Q: The target is a head decoration protein from Desulfovibrionaceae, and the binder is a nanobody.

Target sequence: MPLEHKIYDAPELLGELLLFEINPAYSRESVTLKTPATSLPMGTLIVENADGTFQAWTPTDTDVAGILLRDVPASPSNTDAPALRRGALVSTFMLKWPADTAEEKKKAALAALETIGIIAR

Starting design: EVQLVESGGGLVQAGGSLRLSCAASGFTVGDNIMGWYRQAPGKQRVVVASILTEKYIYYPDSVKGRFTISRDNAKNTVYLQMNSLKPEDTAVYYCAKYNYGPGGYHPHWGQGTQVTVSS

Predicted structure:
Amino acid sequence: MPLEHKIYDAPELLGELLLFEINPAYSRESVTLKTPATSLPMGTLIVENADGTFQAWTPTDTDVAGILLRDVPASPSNTDAPALRRGALVSTFMLKWPADTAEEKKKAALAALETIGIIAR
Amino acid sequence: EVQLVESGGGLVQAGGSLRLSCAASGFTVGDNIMGWYRQAPGKQRVVVASILTEKYIYYPDSVKGRFTISRDNAKNTVYLQMNSLKPEDTAVYYCAKYNYGPGGYHPHWGQGTQVTVSS
Repeated sequence: MPLEHKIYDAPELLGELLLFEINPAYSRESVTLKTPATSLPMGTLIVENADGTFQAWTPTDTDVAGILLRDVPASPSNTDAPALRRGALVSTFMLKWPADTAEEKKKAALAALETIGIIAR
Repeated sequence: EVQLVESGGGLVQAGGSLRLSCAASGFTVGDNIMGWYRQAPGKQRVVVASILTEKYIYYPDSVKGRFTISRDNAKNTVYLQMNSLKPEDTAVYYCAKYNYGPGGYHPHWGQGTQVTVSS
């Protein structure tokens, strides 16, 4: 069963990240990631660029625009992906941070998420 | 041990106002996601207000601008102020506390309070 070796656990992993949402039509949007240079796992925080595309949040960003709802492979092309944008409760343990992110920066990002209606717990 | 008691429903003419109250016990309303739902005869229960934080409150378009959810943490009470009422607002209104844990998200409901809007 070699094709079944890959685990299709995205719904179970999503249920571990996404604890509550008002409704998917309100809470989620398809976003366009600008040529993601690295793979981005589900739970990665994102920011909106001036051109309306999105990219992974970094500790230098002062704002947050949402959270990725699936793994996104690196690509030389823009990539559409589902993202949580508002009106939800997520597990803090399932969030993915850049390496060596300071706790102060994580706290600031979580506070920014609350301003768009995403509570991390 | 968790209890939600709705009150304030009744009969009101179209264009009128009502304020629903939800007295809570067994938990702190300020520490929890709270909501108001309504169920018209033969229809599914639908959200009309959710308060996730003091700075994030959701209303569907059908009631936005007319309904206001609030809470008084000192009284452990959630309110729904309903203005400019229409006959289509006629329903049983339920207060909800959102719980989460193993097995997903499970609302606790009150027994409901009837709101009837006459034309």

How does this design sit on the target?

A: With each chain numbered sequentially, the binder's I33 in CDR1 and Y98 and Y105 in CDR3 gather around target F20, while binder Y100 reaches target L89 and R121. In CDR2, L52, T53, Y56 and Y58 cover a patch that includes target I22, Y26, G87, I116 and I119. All structures and outcomes here are computed rather than measured, with each effect judged by comparing modelled interfaces.

Q: With that design as the reference, what do Y to N at position 56 and Y to W at position 100 do?

A: Y56 hydrogen-bonds to target Y26 and lies against Y26, G87, I116 and G117. Binder Y100 rests on target L89 and R121, hydrogen-bonding to the latter. Predicted binding is greatly reduced. The variant has no reliable placement, so contacts cannot show which edit is responsible.

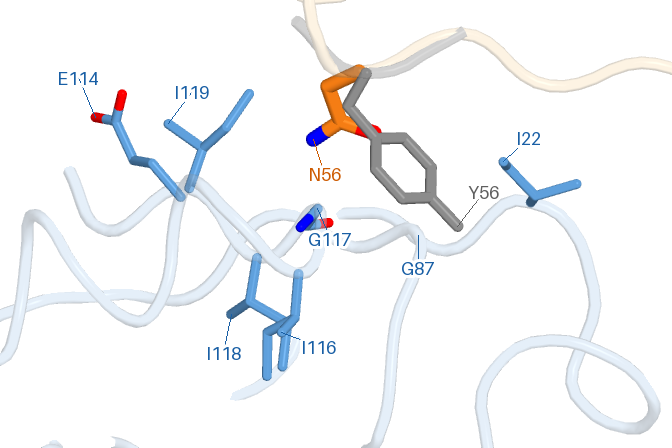
Y to N at position 56, laid onto the reference pose near target G87 and I116, with the old side chain gray, the new one orange and target residues blue. Each close-up shows one of several predicted models, with close polar atoms joined by dashes; a bond that most other predictions lack is treated as absent in the text.

Q: What about L to F at position 52 with Y to I at position 100?

A: L52 touches target I22 and G87, and Y100 meets target L89 and R121. The pair sharply reduces predicted binding. No dependable pose emerges. Losing the tyrosine's ring may contribute, but the edits are not separated.

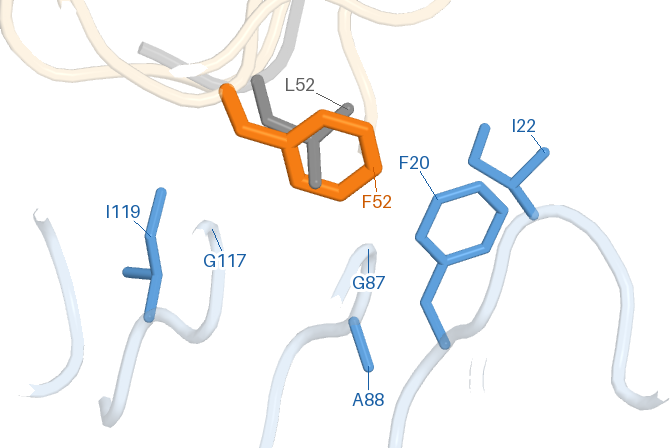
L to F at position 52, near target F20, I22 and G87.

Q: And I to L at position 33 with Y to I at position 98?

A: Both old residues touch target F20, and I33 also reaches target I119. Predicted binding is much reduced, and the nanobody's position becomes uncertain. Both replacements are hydrophobic, which suggests that shape matters at one or both sites.

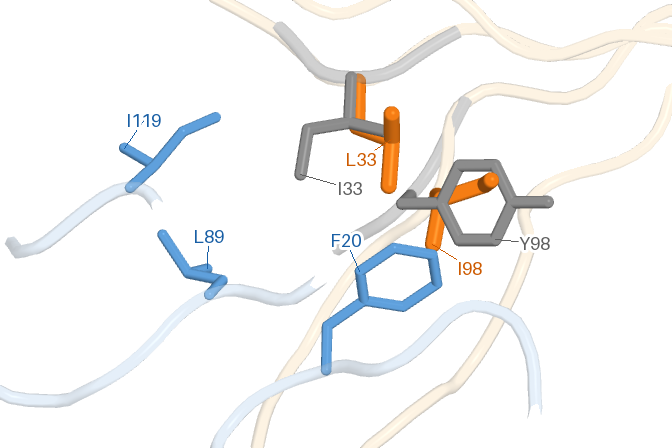
I to L at position 33 and Y to I at position 98, laid onto the reference pose by target F20, L89 and I119.

Q: What does Y to Q at position 56 do alone?

A: The tyrosine spans target Y26, G87, I116 and G117. Replacing it strongly reduces predicted binding and leaves no trustworthy pose. Glutamine can form hydrogen bonds, so the likelier loss is the broad aromatic face.

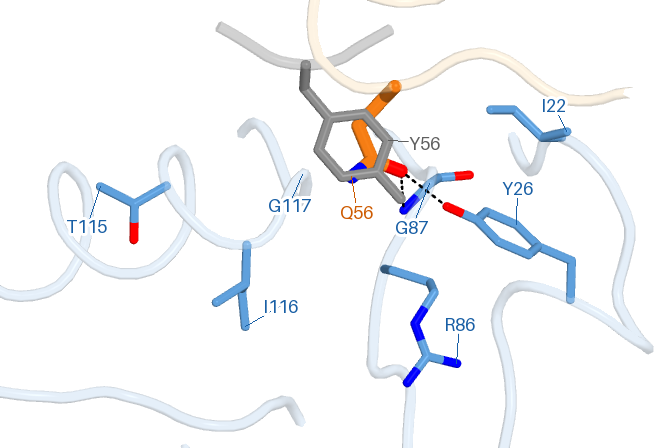
Y to Q at position 56, among target Y26, G87 and I116.

Q: How about Y to L at position 56 with Y to T at position 105?

A: Y56 covers that same patch, and Y105 leans on target F20. There is a large reduction in predicted binding, with no settled placement. This fits a need for a ring at 56, although the second edit clouds the inference.

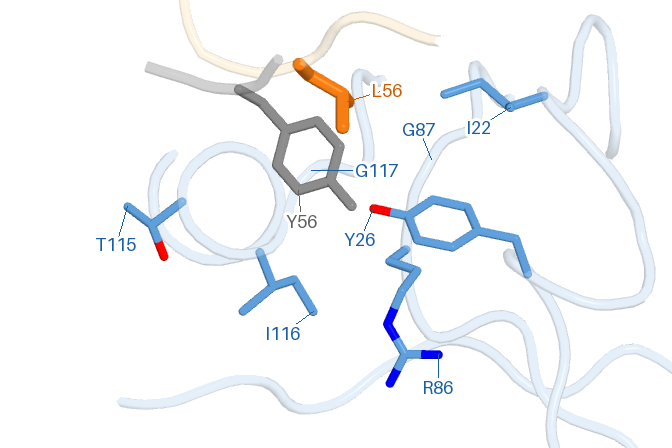
Y to L at position 56, beside target Y26, I116 and G117.

Q: What follows from Y to V at position 98 and Y to S at position 105?

A: Both tyrosines press against target F20. Predicted binding is improved, and this variant becomes the reference. V98 and S105 still touch F20, and the backbone of S105 hydrogen-bonds to that of target L19. Binder S50, L52 and Y100 gain contact with target I22, I119 and L19 respectively, while binder I33 loses I119. Smaller side chains may let CDR3 settle closer, though neither edit can take the credit alone.

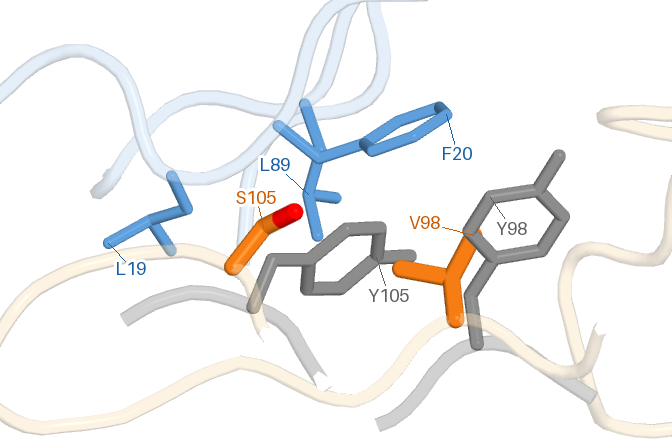
Y to V at position 98 and Y to S at position 105, with target L19, F20 and L89.

Q: And V to D at position 98 with P to Y at position 107?

A: V98 sits on target F20, while P107 in CDR3 has no steady contact. Predicted binding is heavily reduced. D98 stays on F20 and Y107 only grazes it. Binder L52 gains F20 and binder G103 forms a backbone hydrogen bond with target G15, but binder S50 loses target I22. A charge against a hydrophobic ring is plausibly costly, and removing proline may also alter the loop.

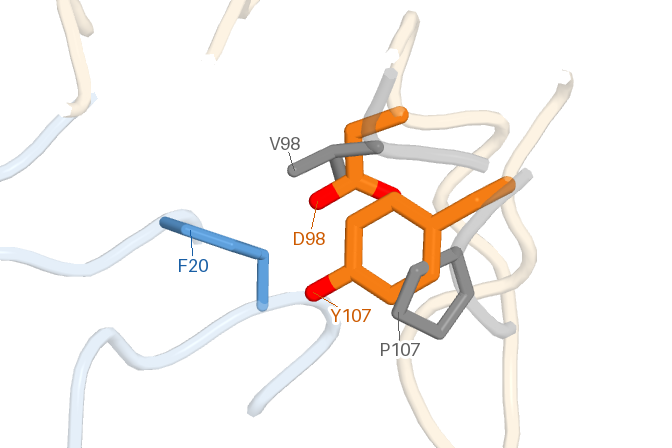
V to D at position 98 and P to Y at position 107, near target F20.

Q: What about S to G at position 50 with Y to W at position 56?

A: S50 in CDR2 touches target I22. In this reference, Y56 hydrogen-bonds to target Y26 and contacts I116 and G117. Predicted binding is greatly improved, so both edits carry forward. W56 covers target Y26, R86, G87, I116 and G117 and hydrogen-bonds to the I116 backbone, while G50 hardly meets I22. Binder I33 regains target I119, L52 trades I119 for target A88, and Y58 gains a hydrogen bond to target N23. The larger ring probably fills the patch better, with glycine perhaps making room, but their shares are unknown.

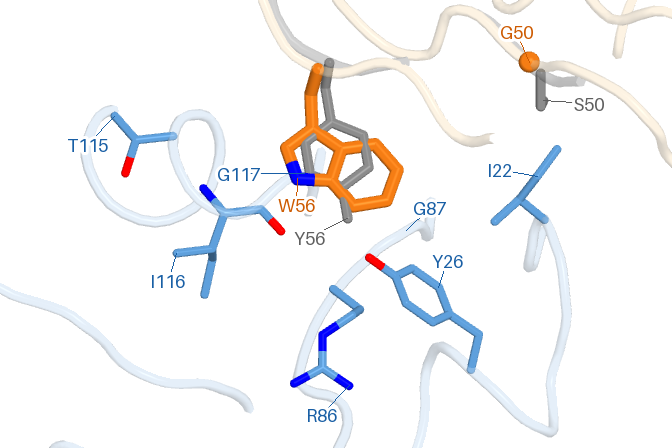
S to G at position 50 and Y to W at position 56, with target I22, Y26, R86 and I116.

Q: How do I to L at position 33 and S to L at position 105 fare?

A: I33 now contacts target F20, L89 and I119, and S105 touches F20 and bonds to the backbone of target L19. Predicted binding is reduced by a wide margin, and the pose is unresolved. Leucine at 33 has now appeared in two poor variants, which hints that isoleucine's branching fits better, though neither isolates it.

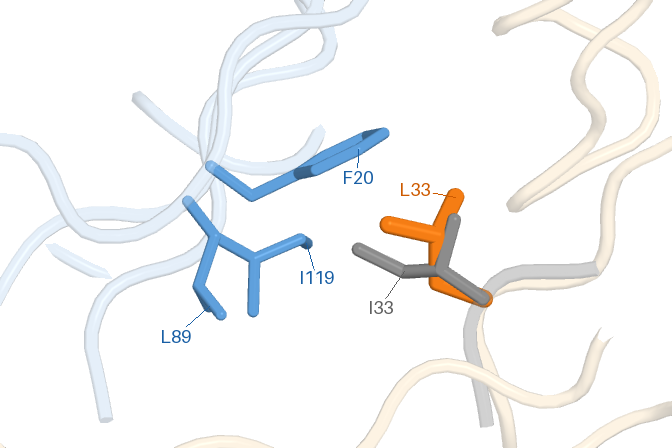
I to L at position 33, facing target F20, L89 and I119.

Q: And Y to M at position 58 with G to I at position 101?

A: Y58 lies against target I22, N23 and Y26 and hydrogen-bonds to N23. G101 in CDR3 makes no lasting contact. These edits severely reduce predicted binding, leaving no reliable pose. The cause could be the lost ring and hydroxyl, or a loop that needs glycine's flexibility.

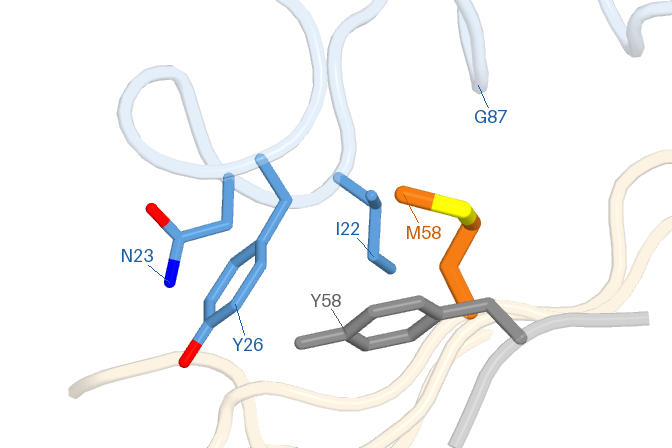
Y to M at position 58, beside target I22, N23 and Y26.

Q: What does L to F at position 52 do by itself?

A: L52 touches target I22, G87 and A88. The edit improves predicted binding and joins the reference. F52 keeps those contacts and adds target F20 and I119. Binder T53 loses I119, Y58 keeps its hydrogen bond to target N23 but no longer rests against it, and S105 loses its backbone bond to target L19. Wider hydrophobic coverage seems to outweigh these losses. The earlier poor result with F52 may therefore reflect its partner edit at 100 or the different surroundings.

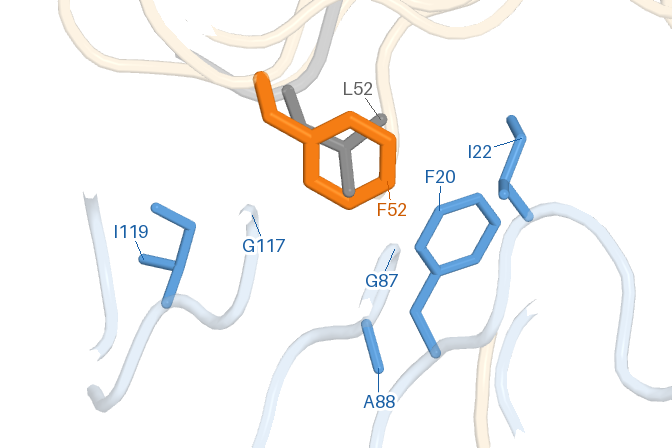
L to F at position 52, among target F20, I22, A88 and I119.

Q: What about F to T at position 52?

A: F52 bridges target F20, I22, G87, A88 and I119. With threonine, predicted binding is sharply reduced. T52 retains only I119, framework residue V47 loses target I22, and Y100 loses target L19, despite some new contacts from binder W56, Y58 and S105. Threonine is probably too small and polar for this space.

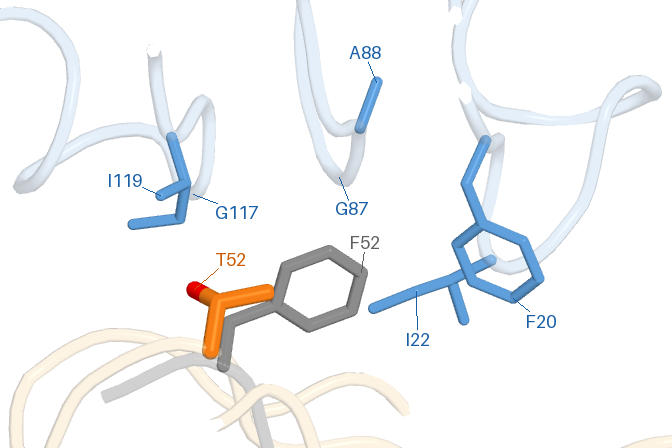
F to T at position 52, near target F20, I22 and I119.

Q: And G to D at position 50 with Y to L at position 100?

A: G50 just brushes target I22, and Y100 now rests on target L19 and L89. Predicted binding is greatly reduced, with no convincing placement. Charge beside I22 or the loss of the ring at 100 could each explain it.

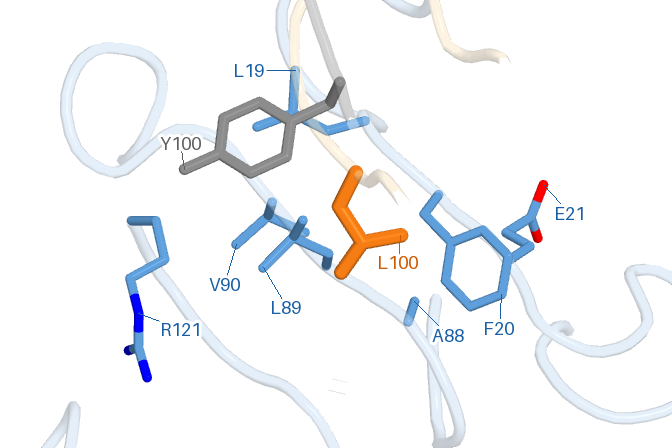
Y to L at position 100, laid onto the reference pose near target L19, L89 and R121.

Q: What happens with F to L at position 52 and W to F at position 56?

A: F52 contacts target F20, I22, G87, A88 and I119. W56 covers the patch around target Y26 and bonds to the I116 backbone. Predicted binding is reduced. L52 gives up F20 and I119, while F56 touches the same residues as tryptophan but cannot make its hydrogen bond. Reversing the earlier gain at 52 could account for the result, so phenylalanine may be tolerable at 56.

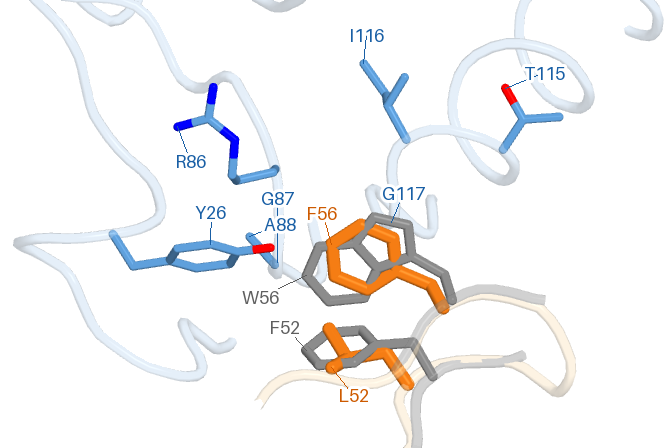
F to L at position 52 and W to F at position 56, with target Y26, G87, A88 and I116.

Q: And W to L at position 56 alone?

A: W56 lies across target Y26, R86, G87, I116 and G117. A large reduction in predicted binding follows. L56 reaches only G117, and the hydrogen bond to I116 is gone. Hydrophobic character alone appears insufficient without a broad ring.

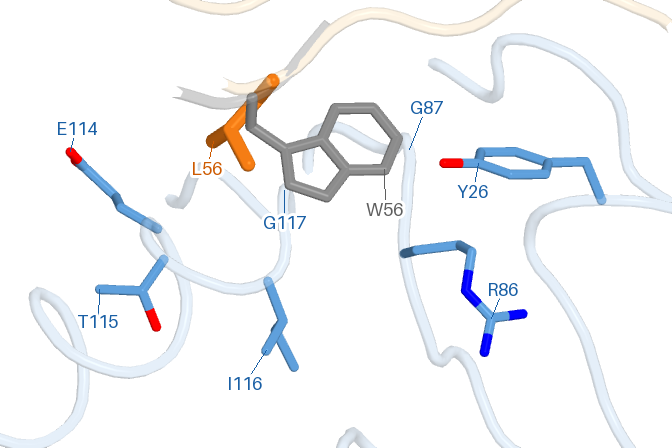
W to L at position 56, near target Y26, R86, I116 and G117.

Q: What about V to D at position 98 with Y to W at position 100?

A: V98 touches target F20, and Y100 touches target L19 and L89. Together the edits reduce predicted binding. Those contacts all persist, and W100 adds target R121, so contacts alone do not explain the result. Aspartate beside F20 is again a suspect, but it is not isolated.

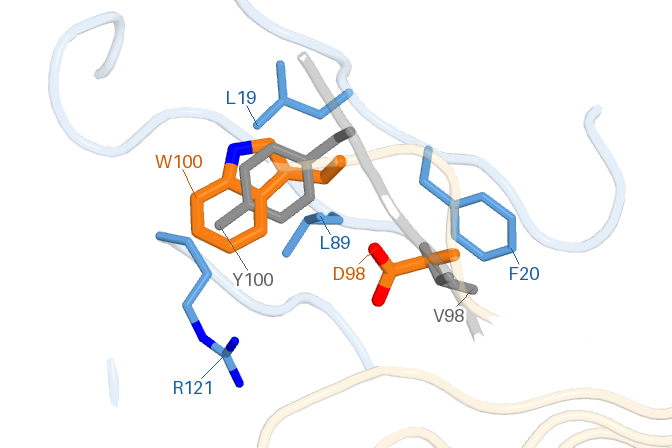
V to D at position 98 and Y to W at position 100, with target L19, F20, L89 and R121.

Q: Which design is best overall?

A: It is the one combining S to G at position 50, L to F at 52, Y to W at 56, Y to V at 98 and Y to S at 105. Its predicted binding is greatly improved over the start, and its interface is modelled with confidence.

Final design: EVQLVESGGGLVQAGGSLRLSCAASGFTVGDNIMGWYRQAPGKQRVVVAGIFTEKWIYYPDSVKGRFTISRDNAKNTVYLQMNSLKPEDTAVYYCAKVNYGPGGSHPHWGQGTQVTVSS

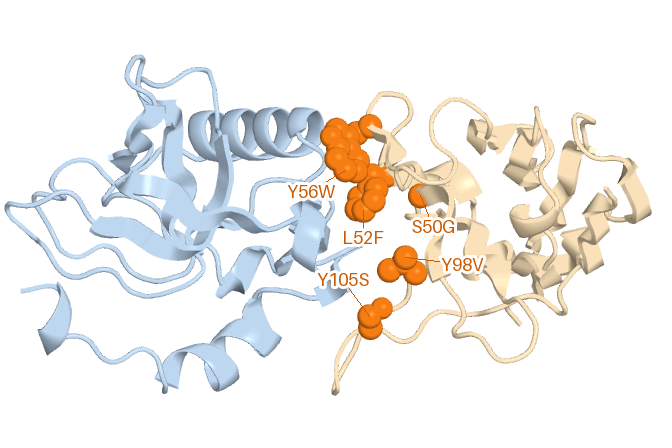
The whole final complex, with the target pale blue, the binder pale orange and side chains that differ from the start as orange spheres.

Q: What does this target want from a binder?

A: The predictions favor aromatic CDR2 side chains on a largely hydrophobic surface. Tryptophan at 56 covers target Y26, R86, G87, I116 and G117 and bonds to the I116 backbone. Phenylalanine at 52 bridges target F20, I22 and I119. Single edits give these two positions the clearest support. Beside them, binder Y58 lies on target I22 and Y26 and bonds to N23, and binder V47 also touches I22.

Paired edits suggest, less firmly, isoleucine at 33, compact valine at 98 and small serine at 105 around target F20, with glycine at 50 and tyrosine at 100 against target L19 and L89. The predictions disfavor non-aromatic residues at 56 and a small polar one at 52. More tentatively, they disfavor aspartate at 50 or 98, leucine at 33 or 105, and removing the ring at 58 or 100.